Shaping a nanobody against cutinase CUT2

A lone arginine stood at the edge of a site made largely of leucines, isoleucines and threonines. This mostly nonpolar surface belonged to the target, cutinase CUT2 from Sordariomycetes, and the binder was a nanobody. All structures and binding outcomes here were computed, and none was tested by experiment.

Target sequence: MQFSLSIATAILAATASAMPVLETRQTVGTTANEFTSGGCKDVVLLYARGTTQAGNMGQEPGPELGNALKARLGAARVAVQGVAYSASLLGNLNPGGAPANEATSFRTLIGQVASQCPNARIVVSGYSQGAALVHRAVEGATAAVRARIAAGVTFGDTQKQQDGGRIPGLDASKTLIICNTGDRVCEGTLIITAAHSGYGARAGEAVDFIAARV

Starting nanobody: QVQLVESGGGLVQPGGSLRLSCVASGFTSEVSLLAVMGWFRQAPGKEREGLSRIPIFSDSGTSYSDSVKGRFTISRDNAKNTVYLQMNSLKPEDTAVYYCARGDSFTLSSSEYDYWGQGTQVTVSS

Structure prediction before any mutation:
Amino acid sequence: MQFSLSIATAILAATASAMPVLETRQTVGTTANEFTSGGCKDVVLLYARGTTQAGNMGQEPGPELGNALKARLGAARVAVQGVAYSASLLGNLNPGGAPANEATSFRTLIGQVASQCPNARIVVSGYSQGAALVHRAVEGATAAVRARIAAGVTFGDTQKQQDGGRIPGLDASKTLIICNTGDRVCEGTLIITAAHSGYGARAGEAVDFIAARV
Amino acid sequence: QVQLVESGGGLVQPGGSLRLSCVASGFTSEVSLLAVMGWFRQAPGKEREGLSRIPIFSDSGTSYSDSVKGRFTISRDNAKNTVYLQMNSLKPEDTAVYYCARGDSFTLSSSEYDYWGQGTQVTVSS
């Protein structure tokens, strides 16, 4: 019986060990190019990082938002795409809080998703300067492109006060602007407080809003 | 209470090197996005001269005066709240008291800096 038990144990162990993790975690890090490299999904999240943050997603809240959205909707349904722009310190001093040429590039990316992926729900999002980039990109878009945006969600929004609590050109029912209490950038300043960080904790709120609209 | 404390000055021969450090403490949590740390120097009978600056919120956007460009390098270690000035190829003309400063402006004008250290003497002499 020792050979039969050893073989049965090895077979059972082999079947357990032959269950490799085929589903690797689809963890969004500081860089995400899931639209530009992978094409269309049911939901395309276009996210603009904050000033000087790494990659095209930054450290926070971009990765948390992307990961939470995938967890909620299923990773196969979501393409997370970081917006390529400089996120330079001096970019904040432009009219509208972000460089016009970089807002145009983001606007072009929105149009590319709308054109290439007629069935996709498009979500635009940004943190800090990236929120200002969202405001400028959407404001300059055509009505046809704006209509393709299912939701706009911003964090620590440097243009909230200046744009009256709205993303110009996006319907109020599609807009969520998330500002921590005490975040002075949401009051029309460039004063950085402790409240300007920690927006990763607000990702669940953002995902609830997005999920209801996609 | 805000403090800036410089160190690393001393006597060095022409062509030598020194590394200055500036430890910052006591700053509030409310900081302008435009906040910078700068290095200045003042020789006897002269106005303070701005040498270099580094933004607090970015490693990009450093600036150097023409008098030190290529010889001096500013850097920052956020974990230590410290700003450095690496000074290479030192000349007798670099003899001065060196100051660390904090301001909310991207200029090298001393009038735009609100907080100052007490200074450290650098002497370049044979």
């Amino acid at each position: 019986m020792q050979f039969s038990l050893s073989i049965a144990t090895a077979i059972l162990a082999a079947t357990a060990s032959a269950m490799p993790v085929l589903e690797t975690r689809q963890t969004v890090g500081t860089t995400a190019n899931e639209f530009t490299s992978g094409g269309c999904k049911d939901v395309v999240l276009l996210y603009a990082r904050g000033t000087t943050q790494a990659g095209n997603m930054g450290q926070e809240p971009g990765p948390e938002l992307g990961n939470a959205l995938k967890a909620r909707l299923g990773a196969a349904r979501v393409a997370v795409q970081g917006v390529a722009y400089s996120a330079s310190l001096l970019g904040n001093l432009n009219p509208g809080g972000a460089p016009a040429n970089e807002a145009t590039s983001f606007r072009t990316l929105i149009g590319q998703v709308a054109s290439q992926c007629p069935n996709a729900r498009i979500v635009v999002s940004g943190y800090s300067q990236g929120a200002a980039l969202v405001h400028r990109a959407v404001e300059g878009a055509t009505a046809a492109v704006r209509a393709r945006i299912a939701a706009g969600v911003t964090f620590g929004d440097t243009q909230k006060q200046q744009d009256g609590g709205r993303i110009p050109g996006l319907d109020a029912s599609k807009t969520l602007i998330i500002c921590n209490t005490g975040d002075r950038v949401c009051e029309g300043t460039l004063i950085i407080t402790a409240a300007h960080s920690g927006y990763g904790a607000r990702a669940g709120e953002a995902v609830d809003f997005i999920a209801a609209r996609v | 209470q805000v403090q800036l404390v410089e160190s690393g000055g001393g006597l060095v021969q022409p062509g030598g090197s020194l590394r200055l450090s500036c430890v910052a403490s006591g700053f509030t949590s409310e900081v302008s996005l435009l906040a910078v740390m700068g290095w200045f120097r003042q020789a006897p009978g002269k106005e303070r001269e701005g040498l270099s600056r580094i933004p607090i919120f970015s490693d990009s956007g450093t600036s150097y005066s023409d008098s030190v460009k290529g010889r001096f390098t500013i850097s920052r270690d956020n974990a230590k709240n410290t700003v450095y000035l690496q000074m290479n190829s030192l000349k007798p003309e670099d003899t001065a008291v060196y100051y660390c400063a904090r301001g909310d402006s991207f200029t090298l004008s001393s009038s735009e800096y609100d907080y100052w250290g007490q200074g450290t003497q650098v002497t370049v002499s044979s």

Numbering ran sequentially along each chain, with no antibody scheme. All three of the nanobody's binding loops, CDR1, CDR2 and CDR3, reached the target. In each round, a script made substitutions in the baseline, the best design so far.

Round 1 put leucine in place of Glu30, valine in place of Leu33 and isoleucine in place of Leu34, all in CDR1. Glu30 had formed a salt bridge with target Arg184, Leu33 had nestled among target Leu89, Asn92, Leu190 and Ile192, and Leu34 had touched target Leu93. In predicted binding, the variant was inferior to the baseline. It had no reliable pose, so the lost salt bridge was only one possible cause.

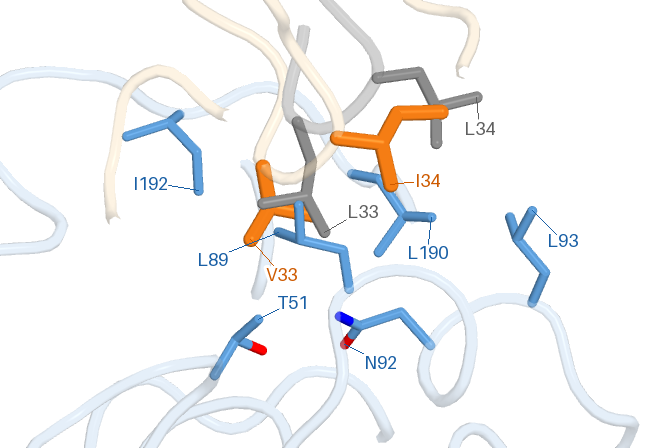
Valine in place of Leu33 and isoleucine in place of Leu34 near target Leu89, Leu93 and Leu190, with old side chains gray, new ones orange and target residues blue. The close-ups each come from a single predicted structure, whose polar contacts are dashed; only those that persist from model to model count as bonds in the text.

Round 2 put tyrosine in place of both Leu33, in its nonpolar niche, and CDR2's Ser58, which had grazed target Thr52. Against the target, the modelled variant performed worse than the baseline. Its placement was uncertain, leaving no contacts to explain why.

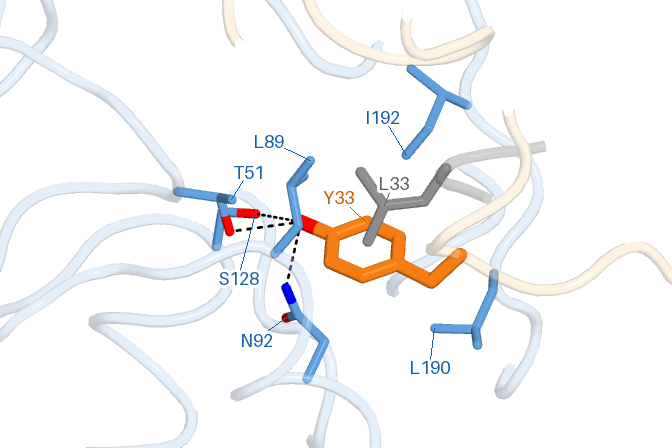
Tyrosine in place of Leu33, near target Leu89, Asn92, Leu190 and Ile192.

Round 3 put isoleucine in place of Glu30, tryptophan in place of Ser32 and valine in place of Phe106. Glu30 had paired with target Arg184, Ser32 had brushed target Leu190 and Ile191, and Phe106, in CDR3, had rested on target Leu89 and Leu90. The combination was a predicted loss for binding. No dependable pose emerged, and the three effects could not be separated.

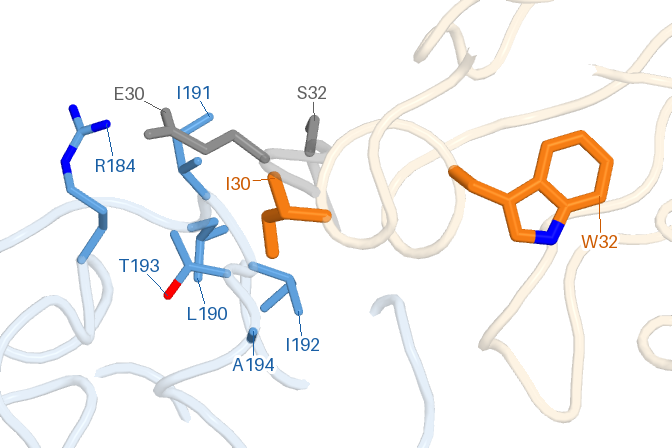
Isoleucine in place of Glu30 and tryptophan in place of Ser32, overlaid on the baseline pose near target Arg184, Leu190 and Ile191.

Round 4 put glycine in place of CDR1's Ser29, which had skimmed target Ile192, Thr193 and Ala194, and tyrosine in place of Leu34, the neighbor of target Leu93. Introducing the pair was expected to lower binding. The pose was unresolved, though a looser backbone or a bulkier side chain might have unsettled CDR1.

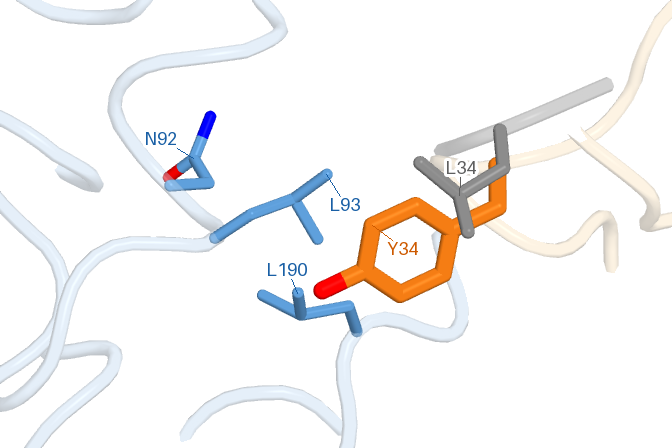
Tyrosine in place of Leu34, near target Asn92, Leu93 and Leu190.

Round 5 put leucine in place of both the lightly engaged Ser29 and Phe106, which had covered target Leu89 and Leu90. For computed binding, this made the nanobody inferior to the baseline. Without a trustworthy pose, no contact could account for it.

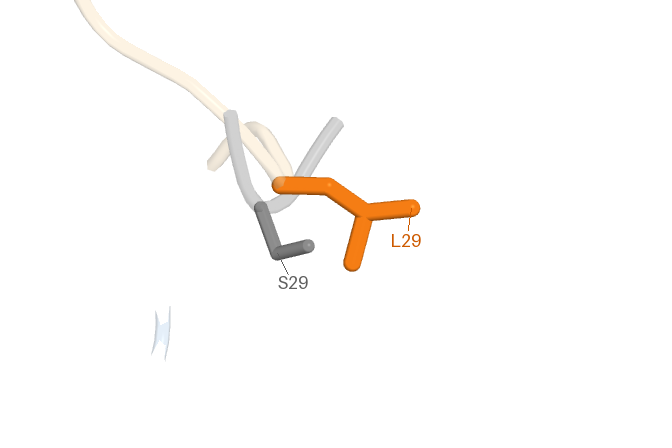
Leucine in place of Ser29, with no target residue close enough to draw.

Round 6 put tyrosine in place of Ser29 and leucine in place of Glu30, both of which had lain by target Thr193. The variant performed worse than the baseline in the predictions and found no clear pose. Every variant lacking Glu30 had now fallen short, suggesting that its salt bridge mattered, although it was never changed alone.

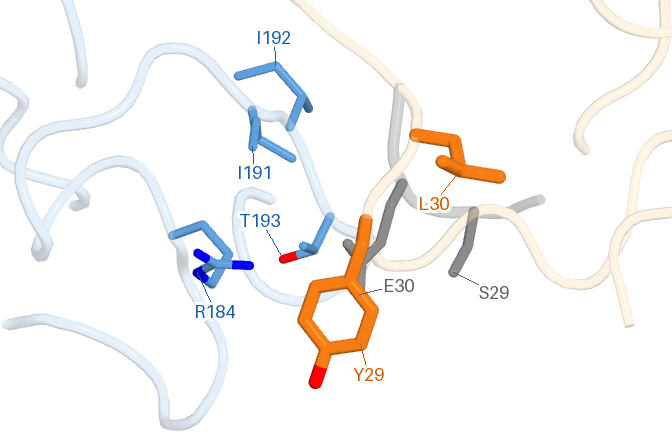
Tyrosine in place of Ser29 and leucine in place of Glu30, near target Arg184 and Thr193.

Round 7 put arginine in place of Leu33 and lysine in place of Phe106, two residues that had pressed against target Leu89. The result was a computed loss for binding. No firm pose emerged, but burying positive charges among leucines was plausibly costly, since charged groups give up water reluctantly.

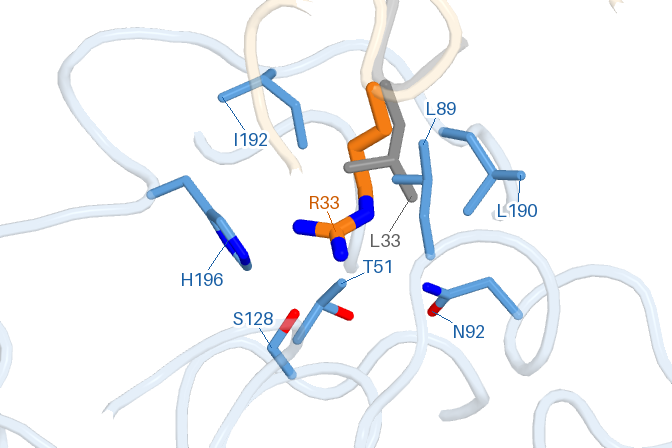
Arginine in place of Leu33, overlaid on the baseline pose near target Leu89, Leu190 and Ile192.

Round 8 put phenylalanine in place of Ser32 and tyrosine in place of both Leu33 and Ser58. The serines had made only glancing contacts, while Leu33 had sat between target Leu89 and Leu190. Introducing all three was predicted to raise binding, and the variant became the baseline.

Phe32 lay against target Leu190. Tyr33 kept the leucine's contacts and added a hydrogen bond to the backbone of target Leu89. Tyr58 spread over target Thr51, Thr52 and Leu89, while binder Pro55 lost touch with Leu89. Only Phe32 distinguished this design from that of round 2, so it made the difference in this setting, perhaps by anchoring CDR1 on nonpolar surface.

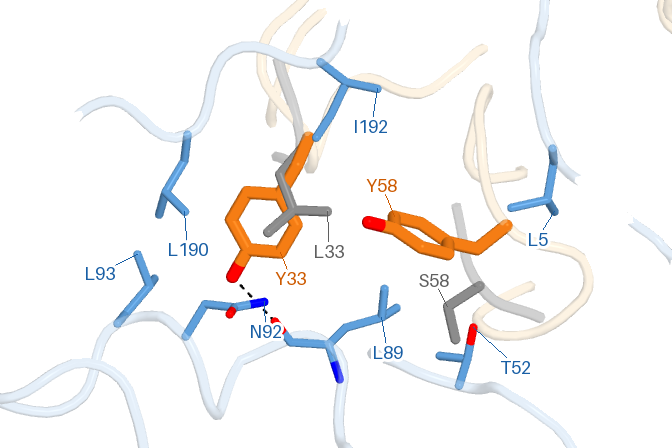
Tyrosine in place of Leu33 and Ser58, near target Thr52, Leu89, Asn92 and Leu190.

Round 9 put aspartate in place of CDR2's Ser60, which had just reached target Thr52 and Leu89, and leucine in place of Phe106, on target Leu89 and Leu90. In predicted binding, the variant was superior to the baseline and replaced it. Asp60 settled against target Thr52, and Leu106 kept both of the ring's partners. The firmer contact at position 60 may have helped, but neither substitution was isolated.

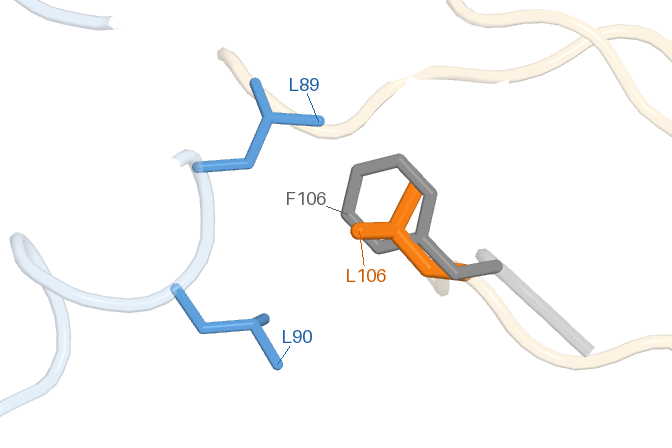
Leucine in place of Phe106, beside target Leu89 and Leu90.

Round 10 put serine in place of Ile56 and methionine in place of Phe57, both in CDR2. Ile56 had made no steady target contact, whereas Phe57 had leaned on target Ile192. The modelled variant performed far worse than the baseline. Its pose was uncertain; the ring may have been needed, or Ile56 may have supported the loop from within.

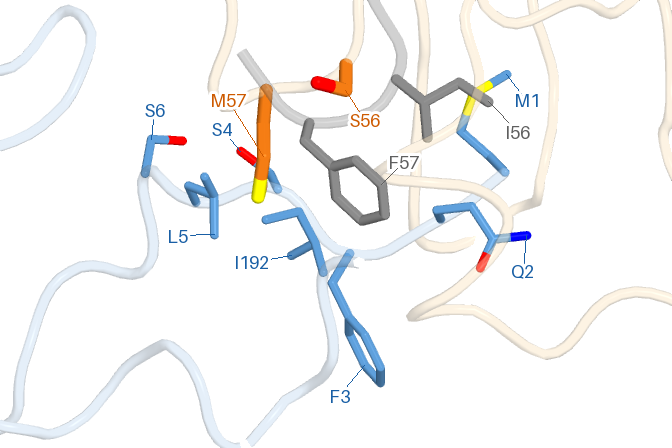
Serine in place of Ile56 and methionine in place of Phe57, overlaid on the baseline pose near target Phe3, Leu5 and Ile192.

Round 11 put aspartate in place of Ser29, which had grazed target Ile192, and tryptophan in place of Phe57, which had met that residue more fully. This was a predicted gain for binding, and both were carried forward. Trp57 stayed on target Ile192, and Asp29 lightly touched target Ile192 and Thr193. A broader ring might have covered the isoleucine better, but such similar contacts did not explain the gain.

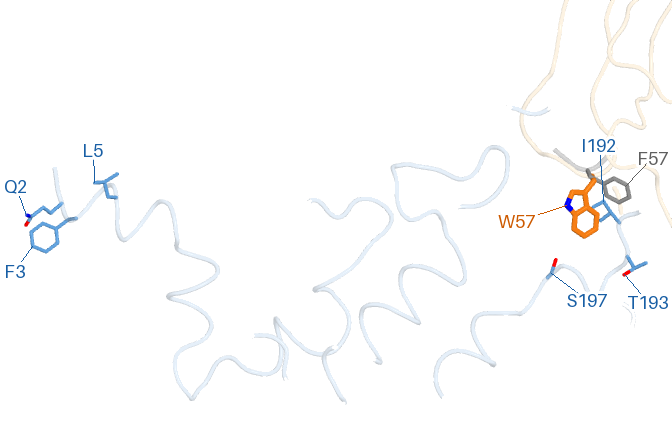
Tryptophan in place of Phe57, near target Ile192, Thr193 and Ser197.

Round 12 put tyrosine in place of Phe32, by then resting on target Leu190 and Ile191, and serine in place of CDR2's Gly61, which had brushed target Leu89. Introducing them was expected to lower binding sharply. No reliable pose was found. A hydroxyl may have suited the nonpolar patch poorly, or the loop may have needed glycine's flexibility.

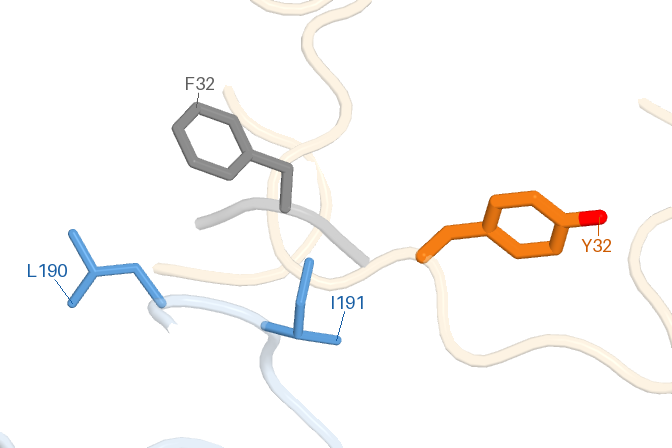
Tyrosine in place of Phe32, overlaid on the baseline pose beside target Leu190 and Ile191.

Round 13 put serine in place of both Phe32, on target Leu190 and Ile191, and Tyr58, on target Thr51 and Leu89. In computed binding, the variant was far inferior to the baseline. It lacked a settled pose, presumably because small polar side chains could not cover what the rings had.

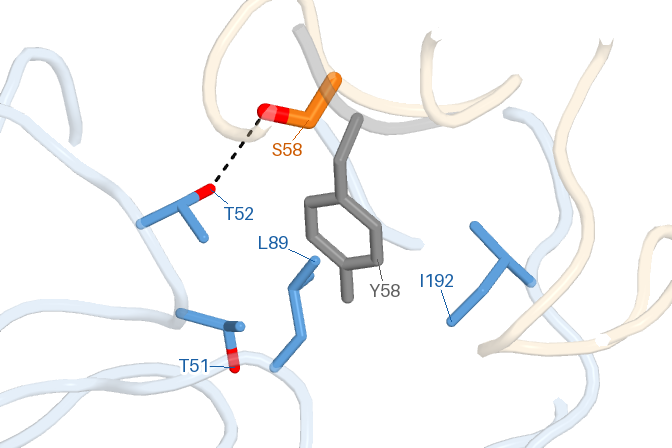
Serine in place of Tyr58, near target Thr51, Thr52 and Leu89.

Round 14 put asparagine in place of Phe32 and leucine in place of Tyr33. Both rings had touched target Leu190, and Tyr33 had hydrogen-bonded to target Leu89. The variant was predicted to perform far worse than the baseline. Its pose was unclear, but the outcome fit a need for Phe32, with the tyrosine's lost bond possibly contributing.

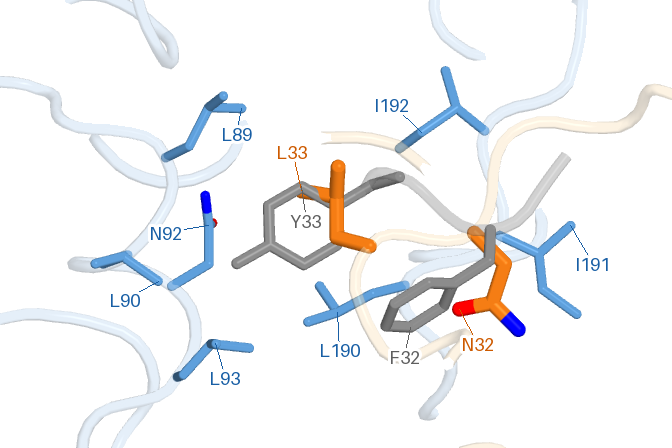
Asparagine in place of Phe32 and leucine in place of Tyr33, near target Leu89, Leu190 and Ile191.

Round 15 put isoleucine in place of CDR1's Val31, whose backbone had hydrogen-bonded to that of target Ile192, and leucine in place of Asp60, on target Thr52. This amounted to a large predicted loss for binding. No dependable pose showed why. Extra bulk might have disturbed the backbone pairing, or leucine might have been a poor neighbor for the threonine.

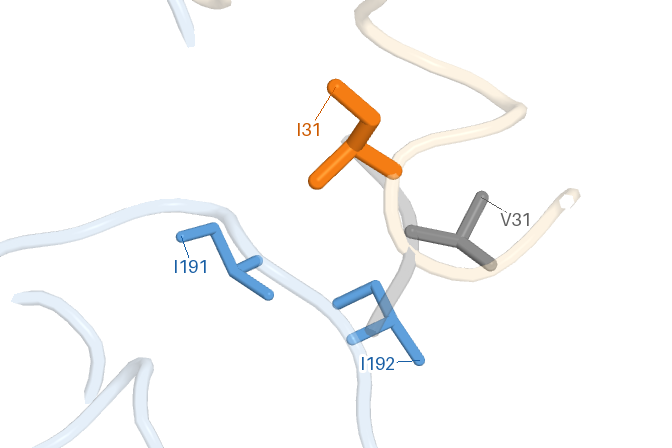
Isoleucine in place of Val31, beside target Ile191 and Ile192.

The best design overall came from round 11 and carried Asp29, Phe32, Tyr33, Trp57, Tyr58, Asp60 and Leu106. Its predicted binding was far better than the starting nanobody's, though confidence in its modelled interface was moderate.

Final nanobody: QVQLVESGGGLVQPGGSLRLSCVASGFTDEVFYLAVMGWFRQAPGKEREGLSRIPIWYDDGTSYSDSVKGRFTISRDNAKNTVYLQMNSLKPEDTAVYYCARGDSLTLSSSEYDYWGQGTQVTVSS

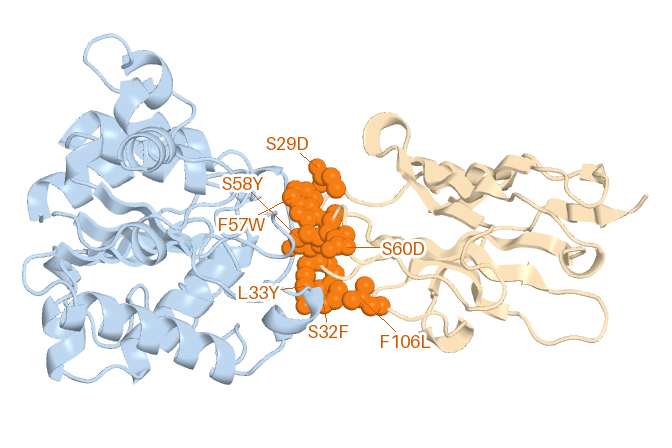
The whole final complex, with the target pale blue, the binder pale orange and side chains that differ from the start as orange spheres.

The predictions favored a CDR1 whose backbone paired, at positions 31 and 33, with that of target Ile192 and Leu190. Around this pairing they favored glutamate at 30 facing target Arg184, phenylalanine at 32 on target Leu190 and Ile191, and tyrosine at 33 reaching the backbone of target Leu89. Phe32 had the most direct support, since the others changed only in combination.

Elsewhere, the favored binder placed a large aromatic ring at 57 on target Ile192, tyrosine at 58 on target Thr51 and Leu89, aspartate at 60 by target Thr52, and leucines at 34 and 106 against target Leu89. The predictions disfavored combinations that removed Glu30, put positive charges at 33 and 106, or made position 32 polar again. They also suggested caution with Val31, Ile56 and Gly61, whose value may have lain in shaping the loops.